# Minibinder design review: a Chromatiales Rubisco small subunit domain

## The starting design

The target was a ribulose bisphosphate carboxylase small subunit domain-containing protein from Chromatiales, possibly a single domain of it.

Target sequence: MLSQIEYCLQQDCVVCIEHAATMTPRWSPWETWRKPCYYDGDIHRVYSEIDRCRDRHADHYIRLNIEGHSCHSRFSFVVHTPS

Starting 94-residue binder: MEEVVERLREAFADRGAEVTAEPGGVVLIESVEEGSELTESLIRRLQDFAKKYARRLQAVQVGNNVYFSLELEFDSAERLIEIARKFFEIIDNN

All structures and binding outcomes here were computed, not measured.

The binder's strand 3 paired with the target's H72–V78 stretch through backbone hydrogen bonds from L57, A59 and Q61. Its helix 2 lay across target Y7, C8, Q11, H72 and F75, with binder L38, I43, L46, Q47 and A59 gathered around the F75 ring. Binder E18 and E30 formed salt bridges with target R26, and binder R56 formed one with target E67.

Each mutant was built on, and compared with, the best design so far, called the reference. Substitutions always refer to the binder.

## Helix 2 and the paired strand

With Q47->R, the binder was predicted to bind more avidly than the starting design. In helix 2, glutamine had hydrogen-bonded to target Q11 and rested against F75, whereas arginine packed on Q11. Its longer chain may suit this polar edge of the site, though the contacts alone did not explain the gain. This mutant became the reference.

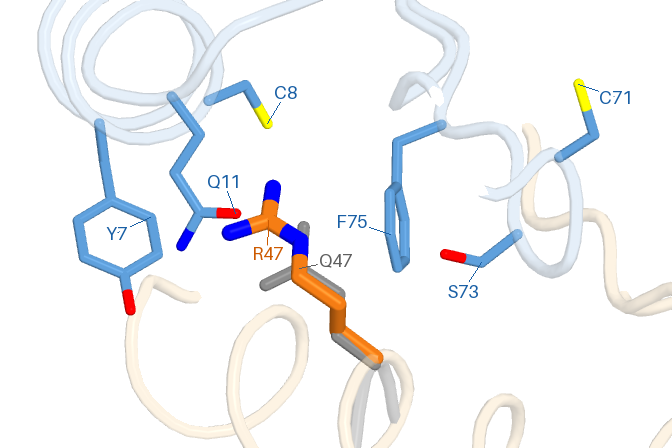
Q47->R near target Y7, C8, Q11 and F75, with the old side chain gray, the new one orange and target residues blue. These views use one predicted model apiece and draw its polar contacts as dashes; the description keeps to bonds found in a majority of the models.

For the mutant combining T39->D, E40->D, A50->V and Q61->E, predicted binding strength fell sharply. Loop position 39 still only grazed target Q4. D40 stayed on Y7 and added a hydrogen bond to the Q4 backbone, V50 stayed on H72, and E61 kept its strand pairing while reaching F77. Binder A54 lost its backbone hydrogen bond to H72. Crowding by valine or the extra negative charge could have been responsible, but no substitution was isolated.

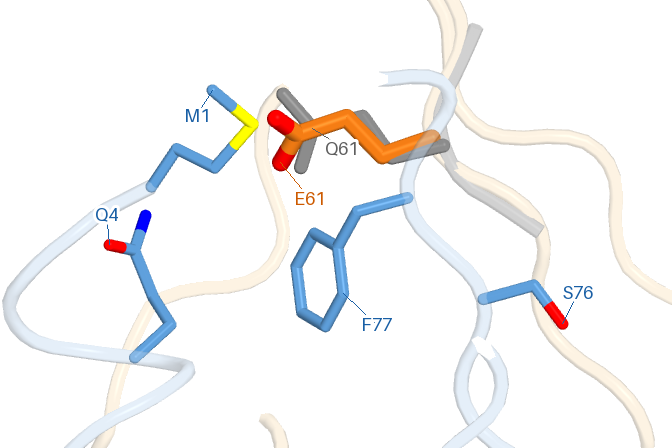
Q61->E with target M1, Q4, S76 and F77.

With K51->P, the binder was expected to bind about as tightly as the reference. Lysine had hardly reached target H72, and proline packed against it. Proline often disrupts helices, but this part of helix 2 apparently tolerated it. The substitution was not kept.

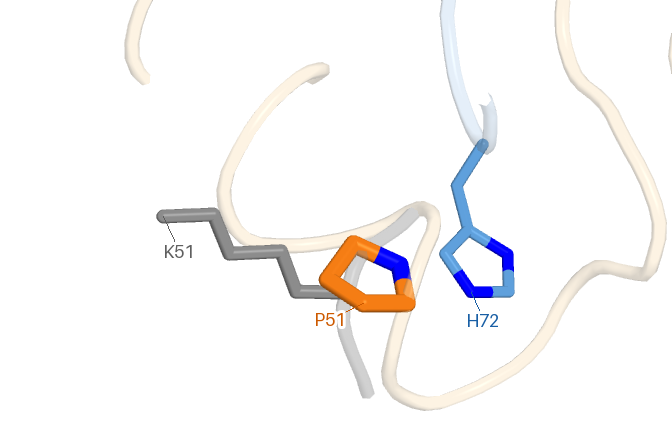
K51->P beside target H72.

The affinity of the mutant carrying L46->A, R47->Y, L57->F and V62->G was estimated to be far below that of the reference. It could not be placed on the target with confidence, so its contacts were unknown. In the reference, L46 had covered target F75, R47 had met Q11, L57 had paired with H72 and R74, and V62 had touched M23 and V78. Trimming two hydrophobic side chains while adding aromatic rings elsewhere may have spoiled the fit.

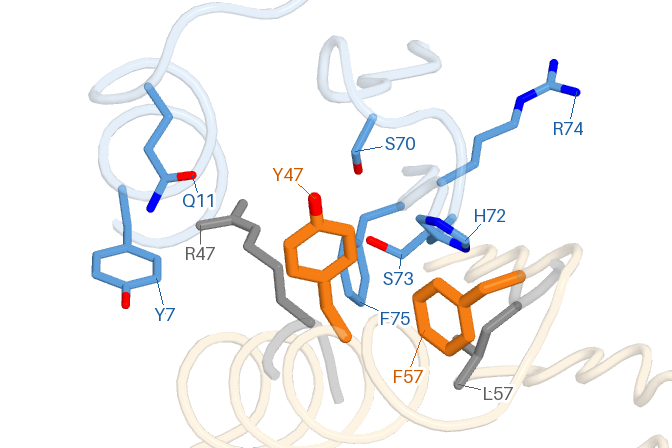
R47->Y and L57->F laid onto the earlier design's pose, near target Y7, Q11 and S70, H72, S73, R74 and F75.

## The helix 2 face and its preceding loop

E40->F was expected to weaken the complex. Both side chains packed on target Y7 from the start of helix 2, and binder I43 gained a contact with Q4. An aromatic partner might seem attractive for a tyrosine, but it brought no benefit, and the contacts did not account for the loss.

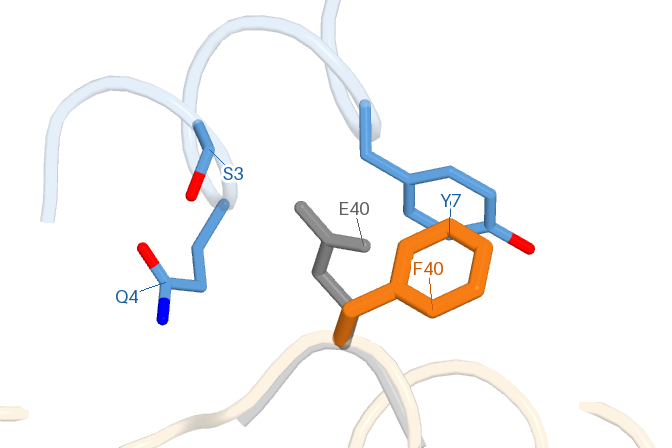
E40->F with target S3, Q4 and Y7.

R44->M registered as making little difference to predicted affinity. Arginine in helix 2 had lain against target Y7, while methionine only brushed it. Giving up both the charge and most of that contact at no evident cost suggested a peripheral position. The reference kept R44.

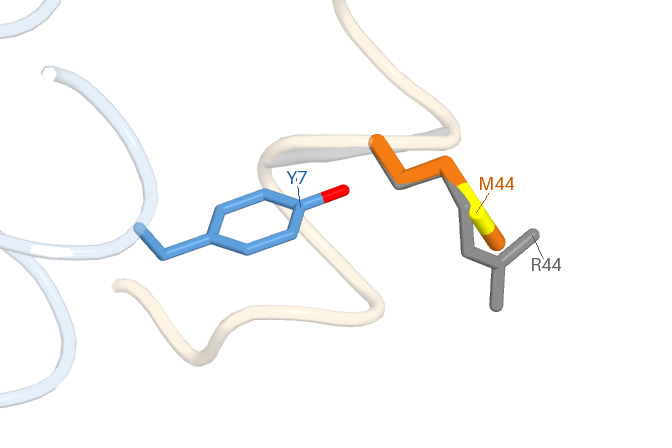
R44->M beside target Y7.

The binder with L46->F was predicted to bind about as avidly as the reference. Phenylalanine packed on target F75 as leucine had, although binder V62 lost touch with M23. Either large hydrophobic side chain seemed able to cover the ring, and leucine stayed.

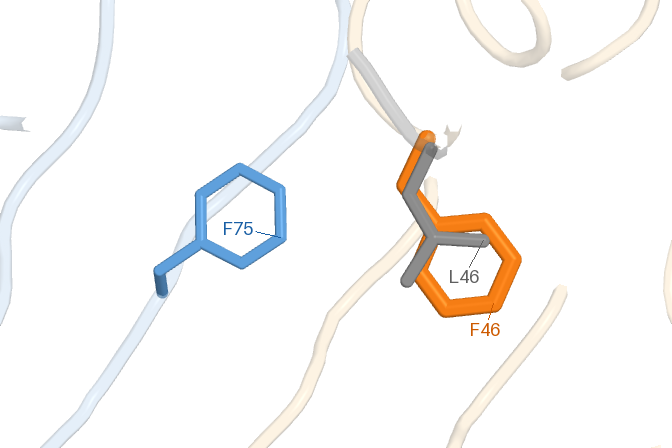
L46->F against target F75.

For the L38->P mutant, computed binding strength dropped. Leucine had reached from the loop onto target F75 and F77. Proline lost both contacts and made a backbone hydrogen bond to Q4 instead. Binder I43, A50 and K51 picked up contacts, but R56 lost its salt bridge to target E67. The short proline ring probably left the two phenylalanines poorly covered.

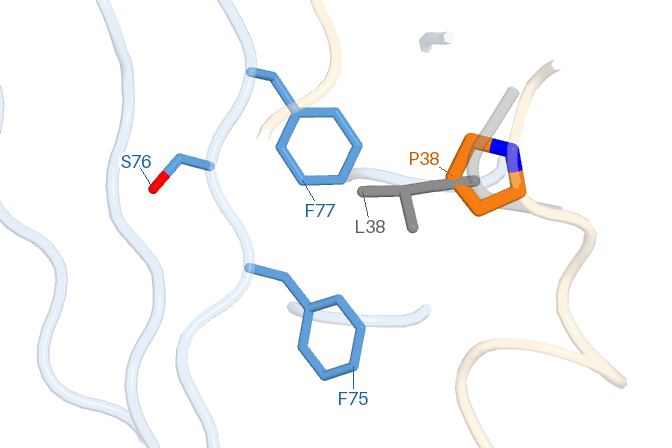
L38->P with target F75, S76 and F77.

With A50->K, the binder was expected to bind much less tightly. Lysine still touched target H72, but binder A54 lost its backbone hydrogen bond to that residue, and the bridge from binder R56 to target E67 disappeared. Helix 2 seemed to have room for only a small side chain here, a reading consistent with the earlier mutant containing V50.

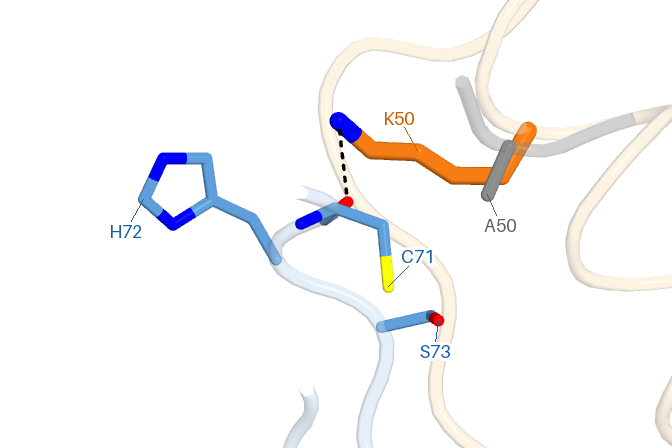
A50->K with target C71, H72 and S73.

Combining E40->L, I43->T, R44->I and L46->M gave an estimated affinity far lower than the reference's. Along helix 2, L40 spread over target S3, Q4 and Y7, I44 remained on Y7, and M46 remained on F75. Position 43, however, kept only F75 and gave up Y7 and C8. A smaller, polar threonine in this hydrophobic pocket was a plausible cause, though it was not tested alone.

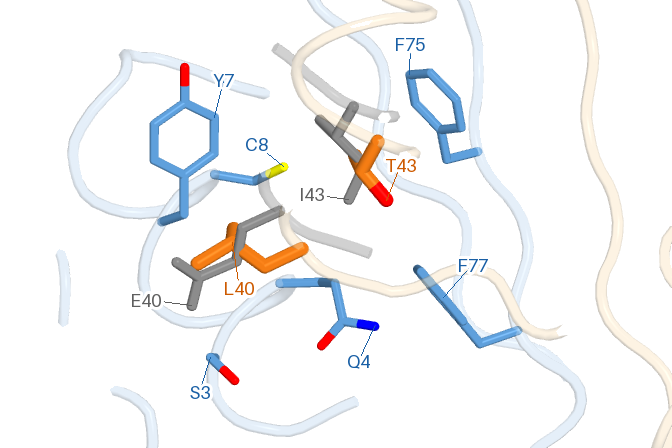
I43->T and E40->L among target S3, Q4, Y7, C8, F75 and F77.

## Strand 3 and the surrounding contacts

V60->A was expected to leave the complex about as stable as before. Valine in strand 3 had packed on target S76, which alanine scarcely reached. Meanwhile, binder I43, A50 and K51 gained contacts with target Q4, H72 and C71, respectively. Either valine had contributed little or these shifts compensated. The reference was unchanged.

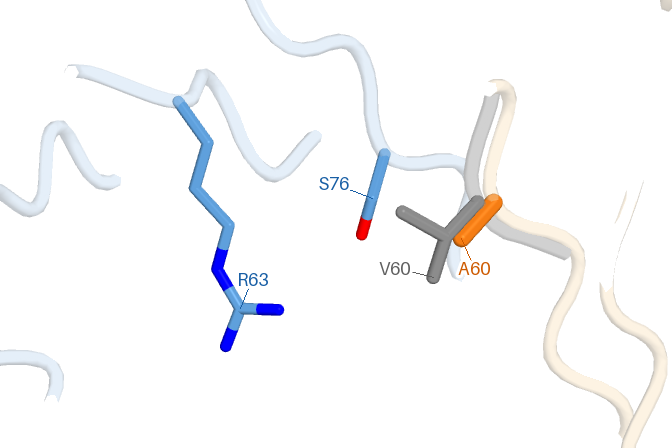
V60->A with target R63 and S76.

A59->M was flagged for a predicted loss of affinity. Methionine preserved the backbone hydrogen bonds to target R74 and S76 and still packed on F75, but binder L46 lost its own contact with that ring. The longer side chain probably competed for space between strand 3 and helix 2, where alanine had fitted.

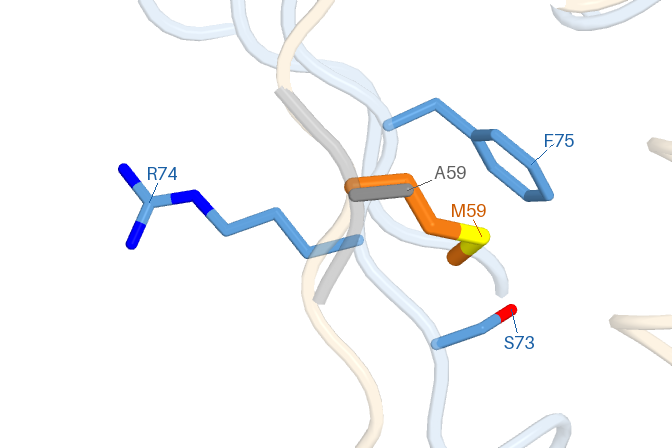
A59->M with target S73, R74 and F75.

The binder with I43->L and L57->V was predicted to bind less avidly than the reference. L43 retained target Y7, C8 and F75, and V57 retained the backbone pairing with H72 and R74, but binder L38 no longer packed on F75. Even these conservative substitutions may have altered the fit around the ring, although their effects could not be separated.

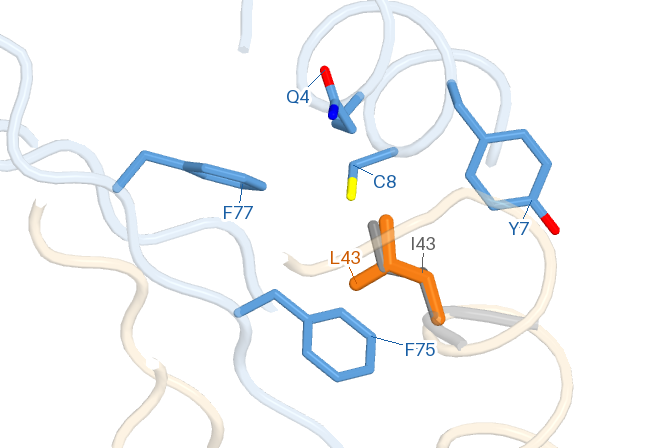
I43->L among target Q4, Y7, C8, F75 and F77.

For the mutant with E40->P and V60->L, predicted binding strength grew. P40 stayed on target Y7, while L60 extended beyond S76 to F77. Binder L38 and Q61 gained hydrogen bonds to target Q4, and binder E30 gained packing on R26. Proline often suits the first turn of a helix, and leucine added hydrophobic reach, so either could have helped. Both were carried into the new reference.

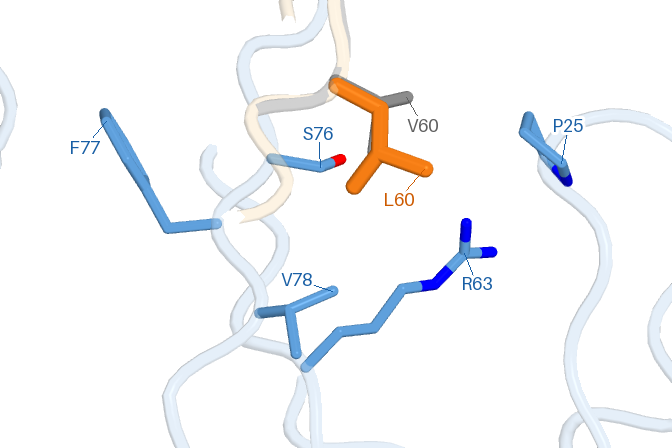
V60->L with target P25, R63, S76, F77 and V78.

With Q58->T, the binder was expected to bind just about as tightly as the reference. Threonine, a residue well suited to strands, packed on target R74 as glutamine had. Binder E30 lost its packing on R26 without evident penalty. Either polar side chain appeared acceptable here, and Q58 was retained.

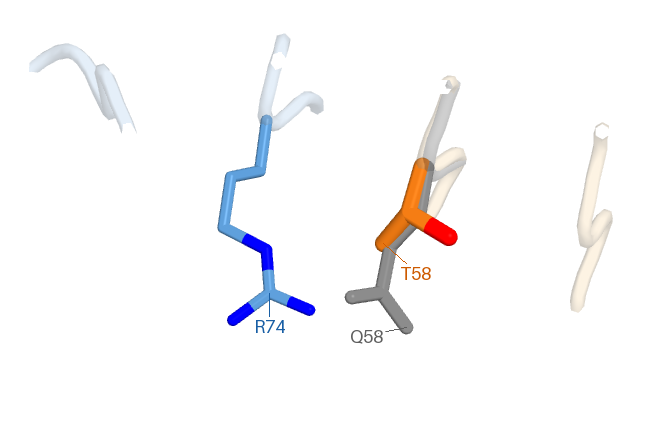
Q58->T beside target R74.

The mutant with E37->I, K51->P, V62->A and Y67->Q had a higher estimated affinity than the reference. Loop position 37 remained barely in reach of target Q4, and P51 packed on H72. A62 kept V78 but released M23, while Q67 in strand 4 largely withdrew from P25. Binder R47 gained packing on target C8, and A54 lost its hydrogen bond to H72, which was therefore apparently dispensable.

K51->P alone had been neutral on an earlier reference, and the contacts did not reveal the source of this gain. All four substitutions were carried forward.

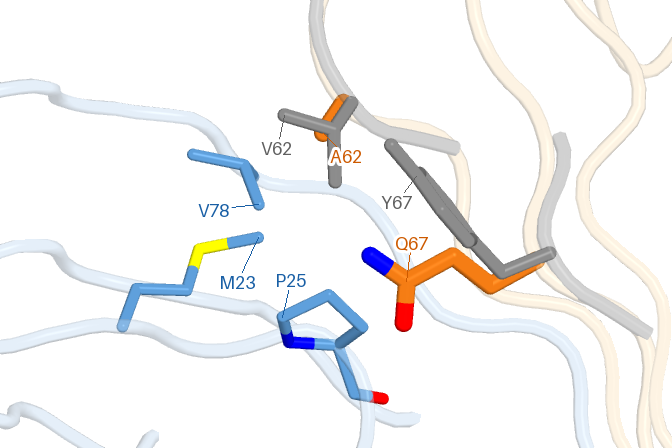
V62->A and Y67->Q with target M23, P25 and V78.

Together, E30->P, L38->F, R47->E and L57->N were expected to weaken the complex greatly. P30 in strand 2 lost the salt bridge to target R26. F38 kept F75 and F77 but not the hydrogen bond to Q4. E47 touched only F75, giving up Q11 and both the packing and the hydrogen bond to C8. N57 preserved the strand pairing, yet binder L60 left F77 and Q61 lost its bond to Q4. New backbone bonds to H72 evidently did not compensate. The losses were too widespread to assign to one substitution, and none of the four was kept.

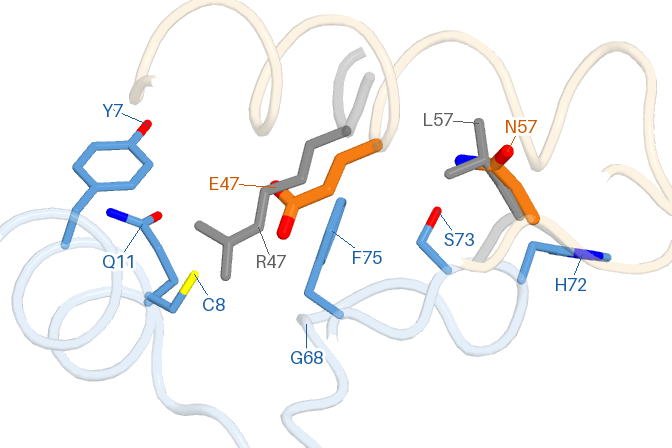
R47->E and L57->N near target Y7, C8, Q11, H72, S73 and F75.

## The resulting complex

The best design carried E37->I, E40->P, Q47->R, K51->P, V60->L, V62->A and Y67->Q. It was predicted to bind far better than the starting design, with a confidently modelled interface.

Final sequence: MEEVVERLREAFADRGAEVTAEPGGVVLIESVEEGSILTPSLIRRLRDFAPKYARRLQALQAGNNVQFSLELEFDSAERLIEIARKFFEIIDNN

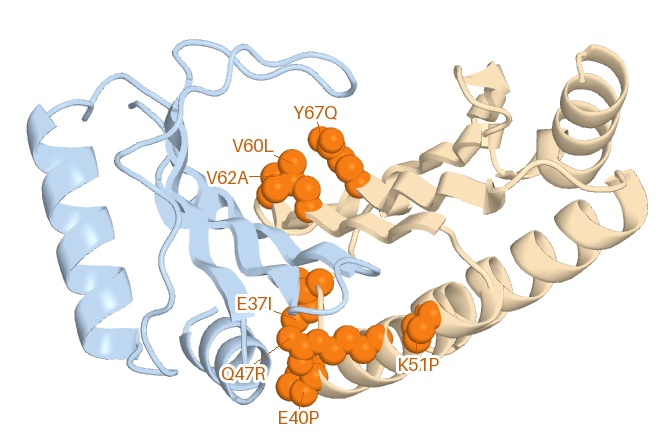
The whole final complex, with the target pale blue, the binder pale orange and side chains that differ from the start as orange spheres.

## What this target wants from a binder

The predictions favored a strand paired with target H72–V78 through binder positions 57, 59 and 61, alongside close hydrophobic packing around target F75. That packing was best served by leucine at binder position 38, isoleucine at 43, leucine or phenylalanine at 46, and a small alanine at 59. Alanine was also favored at 50, against target H72.

Arginine at binder position 47, near target C8 and Q11, was the only substitution to improve predicted binding by itself. P40 on target Y7 and L60 on S76 and F77 were supported as a pair, and I37, P51, A62 and Q67 only as a group. The best model also retained salt bridges from binder E18 and E30 to target R26 and from binder R56 to target E67, though none was tested in isolation. Binder positions 44 and 58 tolerated the alternatives tried.

The predictions argued most directly against lysine at 50, methionine at 59, proline at 38 and phenylalanine at 40. Combined mutants also suggested caution with a polar residue at 43, an acid at 47 and replacements for L57. Overall, they favored side chains sized to the space around F75 and H72, since intact strand pairing alone did not preserve predicted affinity.